The binder, an antibody Fv, covers a mostly helical surface on a DUF1059 domain-containing protein from Rhodococcus. Two helical stretches present a mix of charged, polar and hydrophobic side chains, and the second leads into the leucine that ends the target sequence.

Target: MLAKPCEQAQNCDMKHTMSDDELRRAIREIQDRAHDARKRGDDVAAEELDRTVRGYQEQMMQRL

Starting binder: VH: QVQLVQSGAEVKKPGSSVKVSCKASGGSFFMAPLHWVRQAPGQGLEWMGGILPEFGLTDYNQRFKGRVTITADESTSTAYMELSSLRSEDTAVYYCARPGMANSPDHYLKYWGQGTLVTVSS VL: DIVMTQTPLSLSVTPGQPASISCRSSQSPLDKKKNNQLHWYLQKPGQSPQLLIYFVSNRASGVPDRFSGSGSGTDFTLKISRVEAEDVGVYYCMQKPHFGRTFGQGTKLEIK

Co-folded model of the target and the binder:
């Protein structure tokens, strides 16, 4: 179950905006995984990871 | 200390293009965005667009409808703004500007280049 | 689109007297961290713009304490308690909705 994280009665923003450093690290890590997926021929995984990276990159841009 | 040094003034004919450079020193070029702002004679400041060199991402003021292209060369710490299909209304001083090197990502334009006058005349 | 409206557009002040510049935004500059992304710039004659006030009320390095900023919501004010000759120039408010920046039209301050 996606434990509707709102059990804390607090704003359910558990996805608290990552710090800039955290977001940069996430982008690099996921890019590496996409690269590895391509090297093994897993294009489906690589494309999903690329979409995730693009989402994080856009998020970073909006902060700057 | 961050410094932004721009290329010299240019005189252009309508319909041509201009490419203005902005060389950064004294700070990280790669991880901070760089923006272009213009000012027509006697007018206010108008944001044109910017680039985040780390990811090669750009965003533009829609008022220019694709006439602006912003690029960056990390190896020389230089950004470029190219404005195509020039009109007399594009006569302005063009500035590059960037935020500070604060650990906080909340960016306001702290450092400004000296400006580049581009004159578009028939 | 965000519209920033400054009033007055021109201001003529006797040295030593106060000045007040209003900036009204069509959209709150409050970001996700609850910071007001509203900033003020001064462009002295013949110079590039320079940062004056950031986050509504914080003076940039080297800015005299006769400059103060205030405001909330969509209404913000820059005040100069005693105008001096070196204060001549054009004052701009600016906000950053996302990556883009939006400037007010500017307020030209002159000495009477």
């Amino acid at each position: 179950m996606l434990a509707k994280p709102c059990e804390q009665a607090q704003n359910c923003d558990m996805k608290h905006t990552m710090s800039d450093d955290e977001l940069r690290r996430a982008i690099r890590e996921i890019q590496d995984r996409a690269h590895d997926a391509r090297k093994r021929g897993d294009d489906v995984a690589a494309e999903e990871l690329d979409r995730t990276v693009r989402g994080y990159q856009e998020q970073m841009m909006q902060r700057l | 200390q961050v410094q932004l040094v721009q290329s010299g003034a240019e005189v252009k004919k309508p319909g041509s293009s201009v490419k203005v450079s902005c060389k950064a020193s004294g700070g990280s070029f790669f991880m901070a965005p760089l923006h272009w702002v213009r000012q027509a004679p006697g007018q206010g400041l108008e944001w044109m667009g910017g680039i985040l060199p780390e990811f090669g991402l750009t965003d533009y003021n829609q008022r220019f409808k694709g006439r602006v292209t912003i690029t960056a060369d990390e190896s020389t710490s230089t950004a470029y703004m190219e404005l195509s299909s020039l009109r007399s209304e594009d006569t302005a001083v063009y500035y590059c500007a960037r935020p500070g090197m604060a650990n906080s990502p909340d960016h306001y334009l702290k450092y400004w280049g000296q400006g580049t006058l581009v004159t578009v005349s028939s | 689109d965000i519209v920033m409206t400054q009033t007055p557009l021109s201001l003529s002040v006797t040295p030593g007297q106060p000045a007040s510049i209003s900036c009204r935004s069509s959209q709150s500059p409050l970001d996700k961290k609850k910071n007001n992304q509203l900033h003020w710039y001064l462009q002295k004659p013949g110079q590039s713009p320079q940062l004056l006030i950031y986050f509504v009320s914080n003076r940039a390095s080297g800015v005299p304490d006769r400059f103060s900023g205030s405001g909330s919501g969509t209404d913000f004010t820059l005040k100069i308690s005693r105008v001096e000759a070196e204060d001549v120039g054009v004052y701009y408010c600016m906000q950053k909705p996302h990556f883009g920046r939006t400037f007010g039209q500017g307020t030209k301050l002159e000495i009477k």

HC and LC mark the binder's heavy and light chains, and residues without either label belong to the target. Numbering runs sequentially along each chain. All the complexes are computed models, so every binding outcome is a prediction rather than a measurement. Each step is made from, and compared with, the baseline, meaning the best design so far.

Step 1. Neither HC P105 nor LC K34 keeps steady contact with the target. What happens with HC P105D and LC K34G?

Prediction: Predicted binding stays about the same, and the baseline is kept. The new residues also make no steady contact, which probably explains why the shifts in charge matter so little.

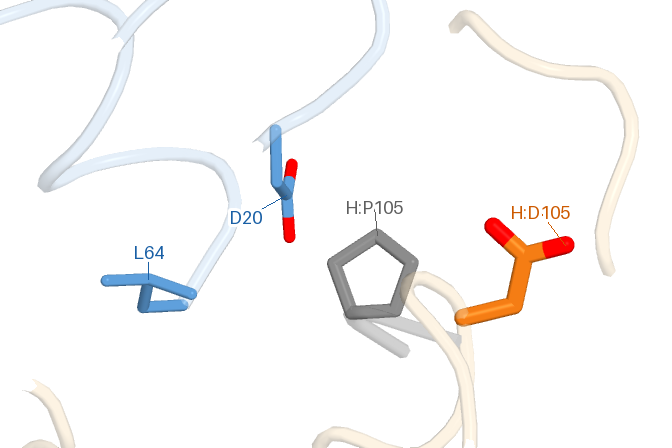
HC P105D is shown with target D20 and L64, with the old side chain gray, the new one orange and target residues blue. Only one of the repeated predictions is pictured each time, with dashes for its possible hydrogen bonds; some don't hold up in repeat predictions, and the text doesn't count them.

Step 2. LC P97 also lacks a steady target contact, although its neighbors in CDR-L3 have them. How does LC P97I fare together with HC P105D?

Prediction: The variant is a comparable predicted binder and is not adopted. Neither new side chain engages the target. LC K96 gains packing against L64, with no evident benefit.

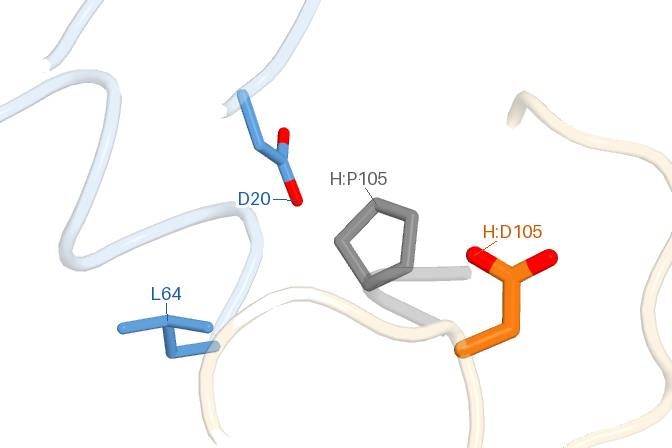
HC P105D appears alongside target D20 and L64.

Step 3. LC K96 hydrogen-bonds to the backbone of R63 and L64, while HC P105 has no regular partner. What follows from HC P105H and LC K96L?

Prediction: The pair is predicted to weaken binding, and the model cannot place the binder reliably. A leucine side chain cannot donate lysine's hydrogen bonds, which may contribute, but the effects of the mutations are not separated.

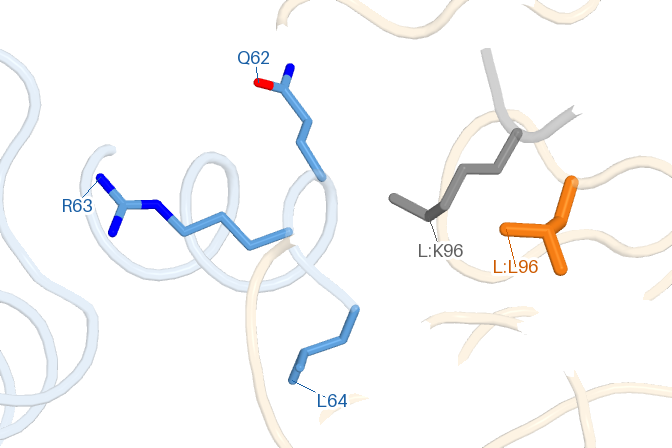
LC K96L is drawn with target Q62, R63 and L64.

Step 4. HC P33, in CDR-H1, rests against L64. What does HC P33W do on its own?

Prediction: It is predicted to weaken binding greatly, leaving no dependable binding geometry. Tryptophan is far larger than proline, so a plausible reading is that it crowds the space L64 occupies. Losing proline's rigidity may also matter.

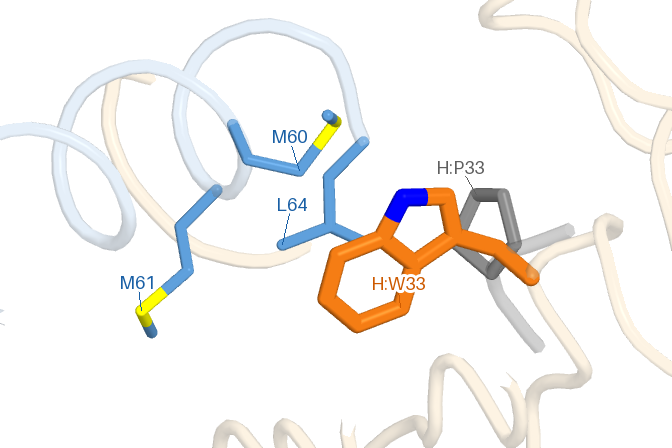
HC P33W is shown with target M60, M61 and L64.

Step 5. HC H107, in CDR-H3, lies against L64, and LC K32 has no lasting contact. How do HC H107V and LC K32S compare with the baseline?

Prediction: They give a poorer predicted binder whose placement is uncertain. Valine may fit beside the end of the target less well than histidine, though neither mutation can be blamed individually.

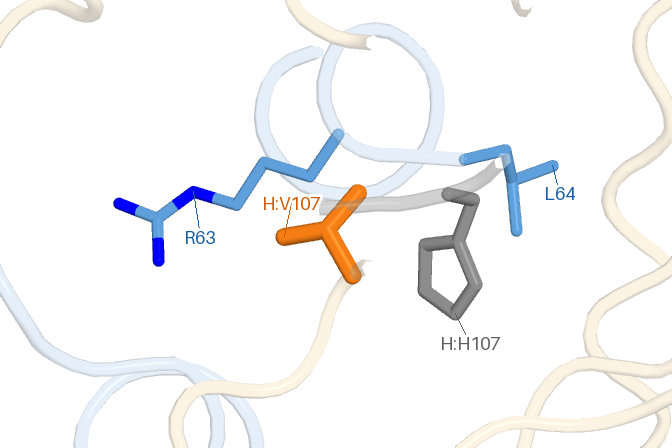
HC H107V appears with target R63 and L64.

Step 6. The ring of LC F99, in CDR-L3, touches M61 and L64. What is the effect of LC F99I combined with HC P105D, at a position without steady contact?

Prediction: The combination is predicted to weaken binding, and no trustworthy pose emerges. HC P105D is tolerated in earlier pairs, which hints that the lost ring matters, but LC F99I is not tested alone.

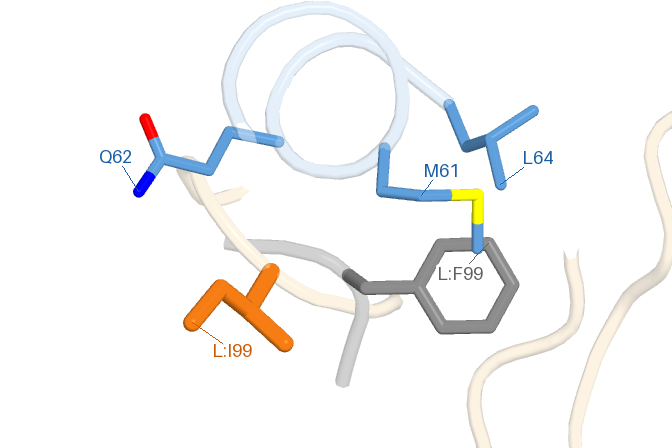
LC F99I is drawn with target M61, Q62 and L64.

Step 7. HC S28, in CDR-H1, has no consistent target partner. What if HC S28N accompanies LC F99L, another replacement of the ring that meets M61 and L64?

Prediction: This is also a poorer predicted binder, with no settled position on the target. Both aliphatic replacements are consistent with a preference for a broad aromatic face here, although each comes with a second mutation.

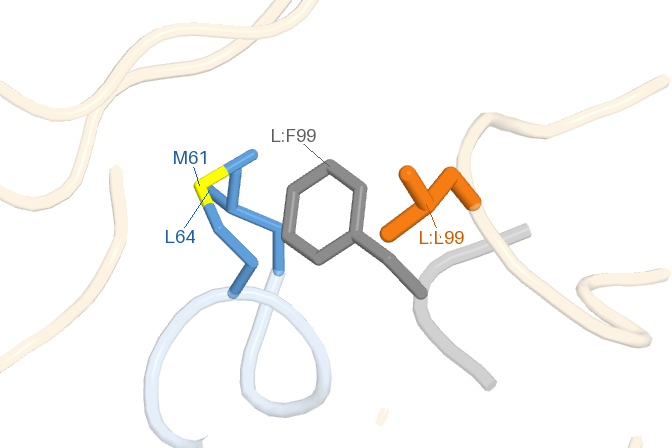
LC F99L is shown with target M61 and L64.

Step 8. In CDR-H2, HC L52 contacts L64, and HC F55 contacts I27, Q57 and M60. What comes of HC L52R with HC F55W?

Prediction: The result is a much poorer predicted binder that cannot be positioned with confidence. A charge beside hydrophobic L64 could be costly, as could a larger ring against the helices, and either or both may be responsible.

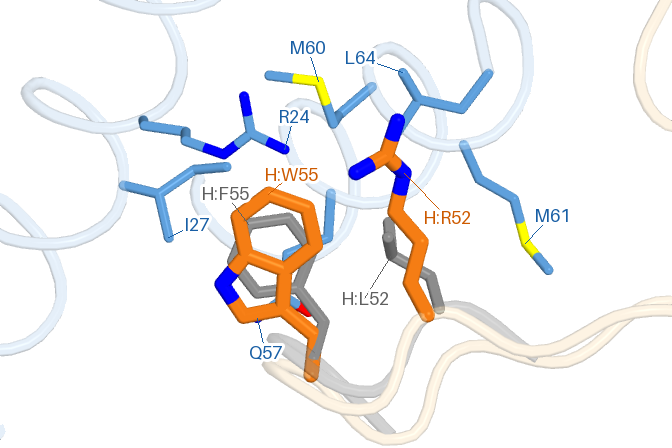
HC L52R and HC F55W are laid onto the earlier design's pose, with target R24, I27, Q57, M60, M61 and L64.

Step 9. LC K32, in CDR-L1, makes no persistent contact in the baseline. How does the design respond to LC K32T alone?

Prediction: Predicted binding is essentially unchanged, so the starting design remains the baseline. Threonine finds no steady partner either. LC H98 loses its packing against Q62, suggesting that this contact contributes little as it stands.

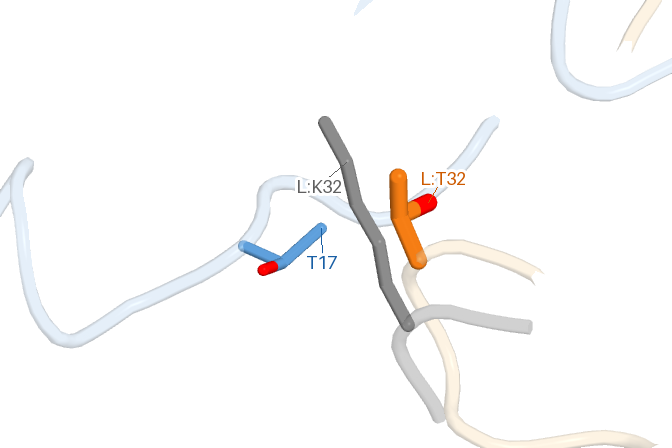
LC K32T appears with target T17.

Step 10. HC P33 sits against L64, while HC D59 only grazes M61. Where do HC P33F and HC D59W leave the design?

Prediction: They are predicted to weaken binding, and the modeled arrangement is unreliable. Crowding of L64 by an aromatic ring would agree with step 4, but the added bulk of HC D59W may also play a part.

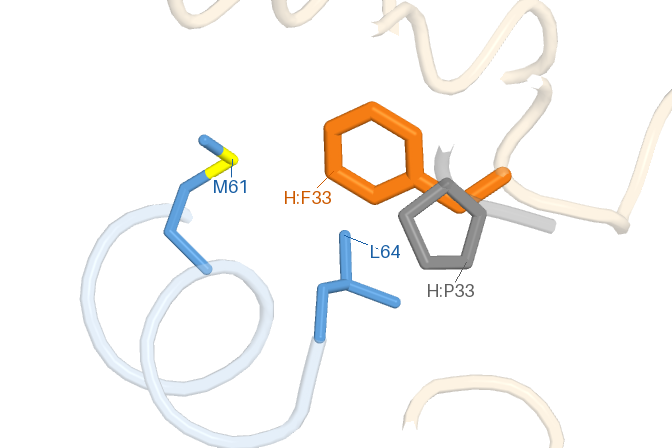
HC P33F is drawn with target M61 and L64.

Step 11. HC F55 spans both helical stretches, touching I27 on one and Q57 and M60 on the other. What does HC F55L do?

Prediction: It is predicted to strengthen binding greatly and is carried into a new baseline. HC L55 packs against R24, I27 and R28 and forms a backbone hydrogen bond with Q31, while HC L57 gains contact with M60. The smaller, still hydrophobic side chain probably lets CDR-H2 settle more snugly against the helices.

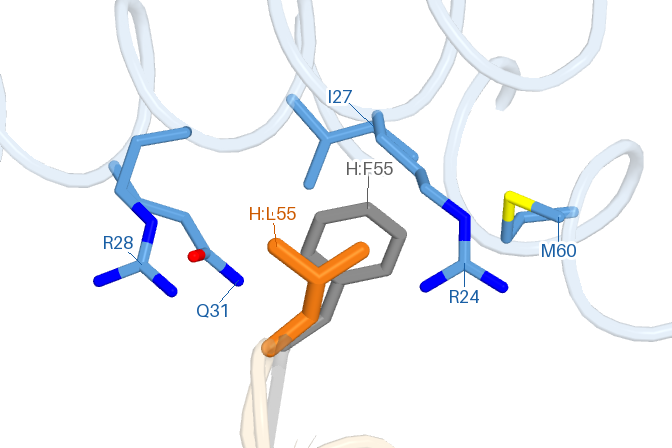
HC F55L is shown with target R24, I27, R28, Q31 and M60, with the old binder laid onto the new pose.

Step 12. HC L57 now nestles against Q57, M60 and M61. How does HC L57Y fare?

Prediction: The variant is a far poorer predicted binder, without a credible pose. A rigid ring with a polar tip is probably hard to accommodate where leucine fits against the methionines.

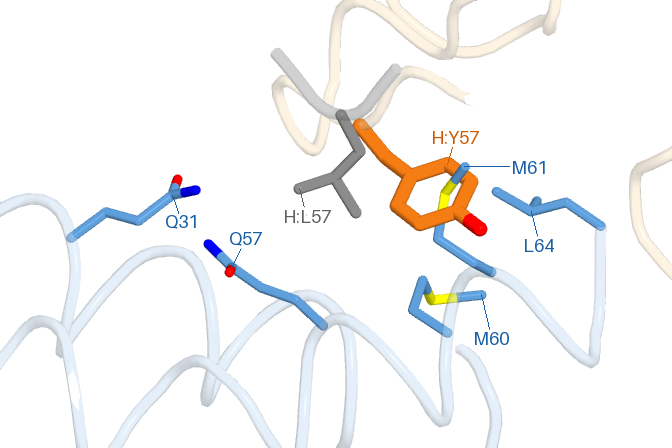
HC L57Y is laid onto the earlier design's pose, with target Q31, Q57, M60, M61 and L64.

Step 13. HC E54 packs against R24 and forms a salt bridge with it, whereas HC D59 just brushes M61. What happens with HC E54W and HC D59W?

Prediction: Together they are predicted to weaken binding sharply, and the binder's position becomes uncertain. Tryptophan cannot form the salt bridge, but that loss cannot be separated from the effect of adding two bulky rings.

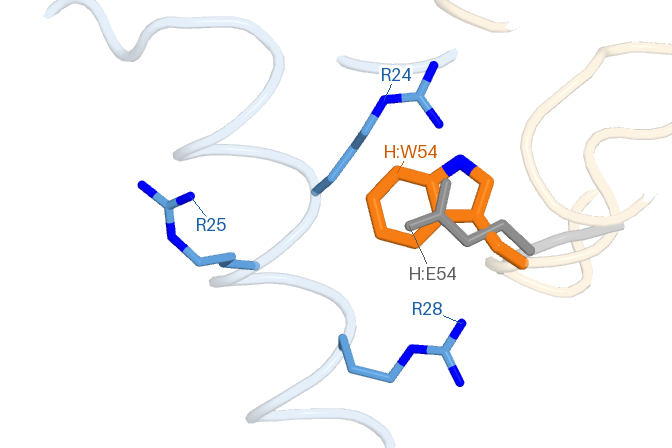
HC E54W is overlaid on the earlier design's pose, with target R24, R25 and R28.

Step 14. HC L57 touches Q57, M60 and M61, and LC F99 touches M61 and L64. What is the effect of HC L57I with LC F99I?

Prediction: A much poorer predicted binder results, again with no reliable placement. The drop is larger than in step 6, which also includes LC F99I, so isoleucine's branching near the backbone may suit HC position 57 badly. The baselines and partner mutations differ, however, making this tentative.

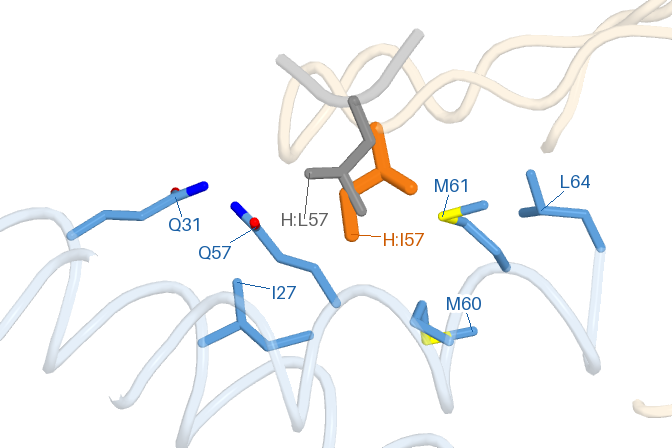
HC L57I appears with target I27, Q31, Q57, M60, M61 and L64.

Step 15. In the current baseline, HC H107 hydrogen-bonds to the backbone of R63, and LC H98 leans on Q62. What follows from HC H107T and LC H98F?

Prediction: The pair is predicted to strengthen binding, and both mutations join HC F55L in the baseline. HC T107 packs against L64, and LC F98 reaches across E58, M61 and Q62. Q62 also gains packing from LC K32 and a hydrogen bond to its backbone from LC K96, although LC K33 comes near the like-charged R63. Broader coverage of this helix may explain the gain, but neither mutation can be credited alone.

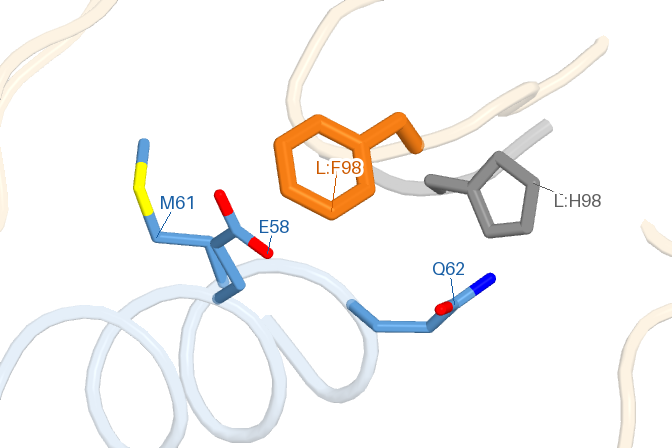
LC H98F is drawn with target E58, M61 and Q62.

Step 16. HC E54 has its packing and salt bridge with R24, plus a backbone hydrogen bond with R28. LC F98 covers E58, M61 and Q62. How do HC E54D and LC F98Q compare?

Prediction: They are predicted to weaken binding greatly. HC D54 keeps the salt bridge and hydrogen bond but no longer packs against R24, and LC Q98 touches only Q62. Backbone hydrogen bonds between HC L55 and Q31 and between HC A102 and R24 disappear, as does the contact of LC K32 with Q62. Keeping the charge pair seems insufficient when packing shrinks at both mutated sites.

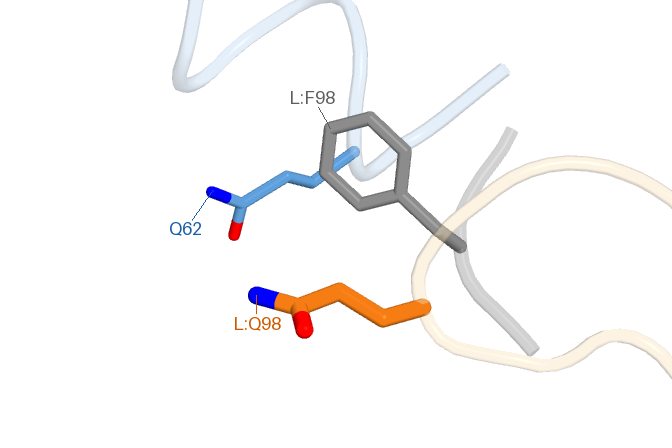
LC F98Q is shown with target Q62, with the old binder laid onto the new pose.

Step 17. LC K96 hydrogen-bonds to the backbone of Q62 and L64 and packs against L64. LC R101 also hydrogen-bonds to the L64 backbone. What comes of LC K96M with LC R101V?

Prediction: This is a far poorer predicted binder, and the baseline stands. Neither new residue holds a steady contact, and the binder shifts. HC P33 and HC L52 lose L64, and HC M31 loses its backbone hydrogen bond with R24. New contacts of HC E54 with R28, HC L55 with Q57 and LC K32 with Q62 do not compensate. The two positive donors probably help anchor the end of the target, which hydrophobic replacements cannot do in the same way.

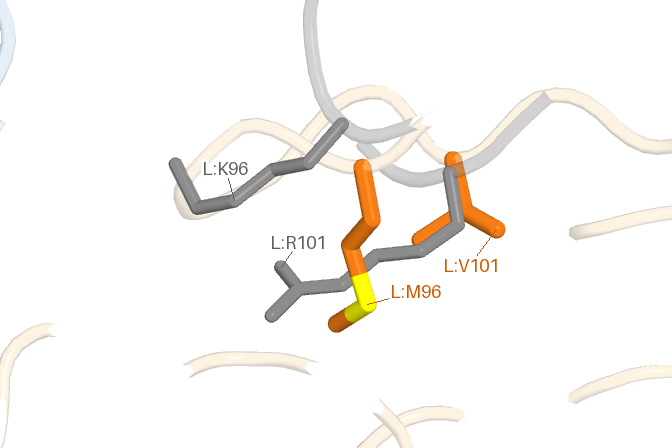
LC K96M and LC R101V are shown with the old binder laid onto the new pose and no target residue close enough to draw.

The best design overall comes from step 15 and carries HC F55L, HC H107T and LC H98F. It is a far better predicted binder than the starting design, and its interface is modeled with moderate confidence.

Final binder: VH: QVQLVQSGAEVKKPGSSVKVSCKASGGSFFMAPLHWVRQAPGQGLEWMGGILPELGLTDYNQRFKGRVTITADESTSTAYMELSSLRSEDTAVYYCARPGMANSPDTYLKYWGQGTLVTVSS VL: DIVMTQTPLSLSVTPGQPASISCRSSQSPLDKKKNNQLHWYLQKPGQSPQLLIYFVSNRASGVPDRFSGSGSGTDFTLKISRVEAEDVGVYYCMQKPFFGRTFGQGTKLEIK

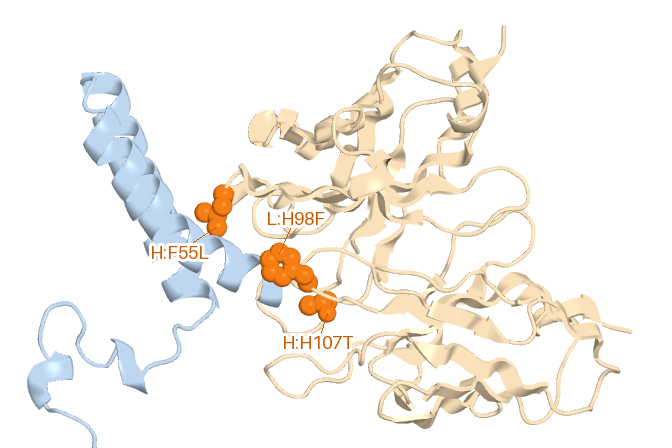
The whole final complex shows the target in pale blue and the binder in pale orange, with the side chains from HC F55L, HC H107T and LC H98F as orange spheres.

The predictions favor a binder that encloses L64 closely. HC P33, HC L52, HC T107 and LC F99 supply the packing, while the positive side chains of LC K96 and LC R101 hydrogen-bond to its backbone. Along the adjoining helix, they favor leucine at HC position 57 against Q57, M60 and M61, and aromatic rings at LC positions 98 and 99 around M61. On the other helical stretch, the clearest preference is for leucine over phenylalanine at HC position 55, with HC E54 offering R24 both charge and packing and HC M31 adding further contact.

The models argue against large aromatics at HC positions 33 and 57. With less certainty, because the evidence comes from paired mutations, they also discourage a positive charge at HC position 52, shortening or replacing HC E54, and removing the rings or hydrogen-bond donors of CDR-L3. Mutations confined to positions without steady target contact bring no clear predicted gain.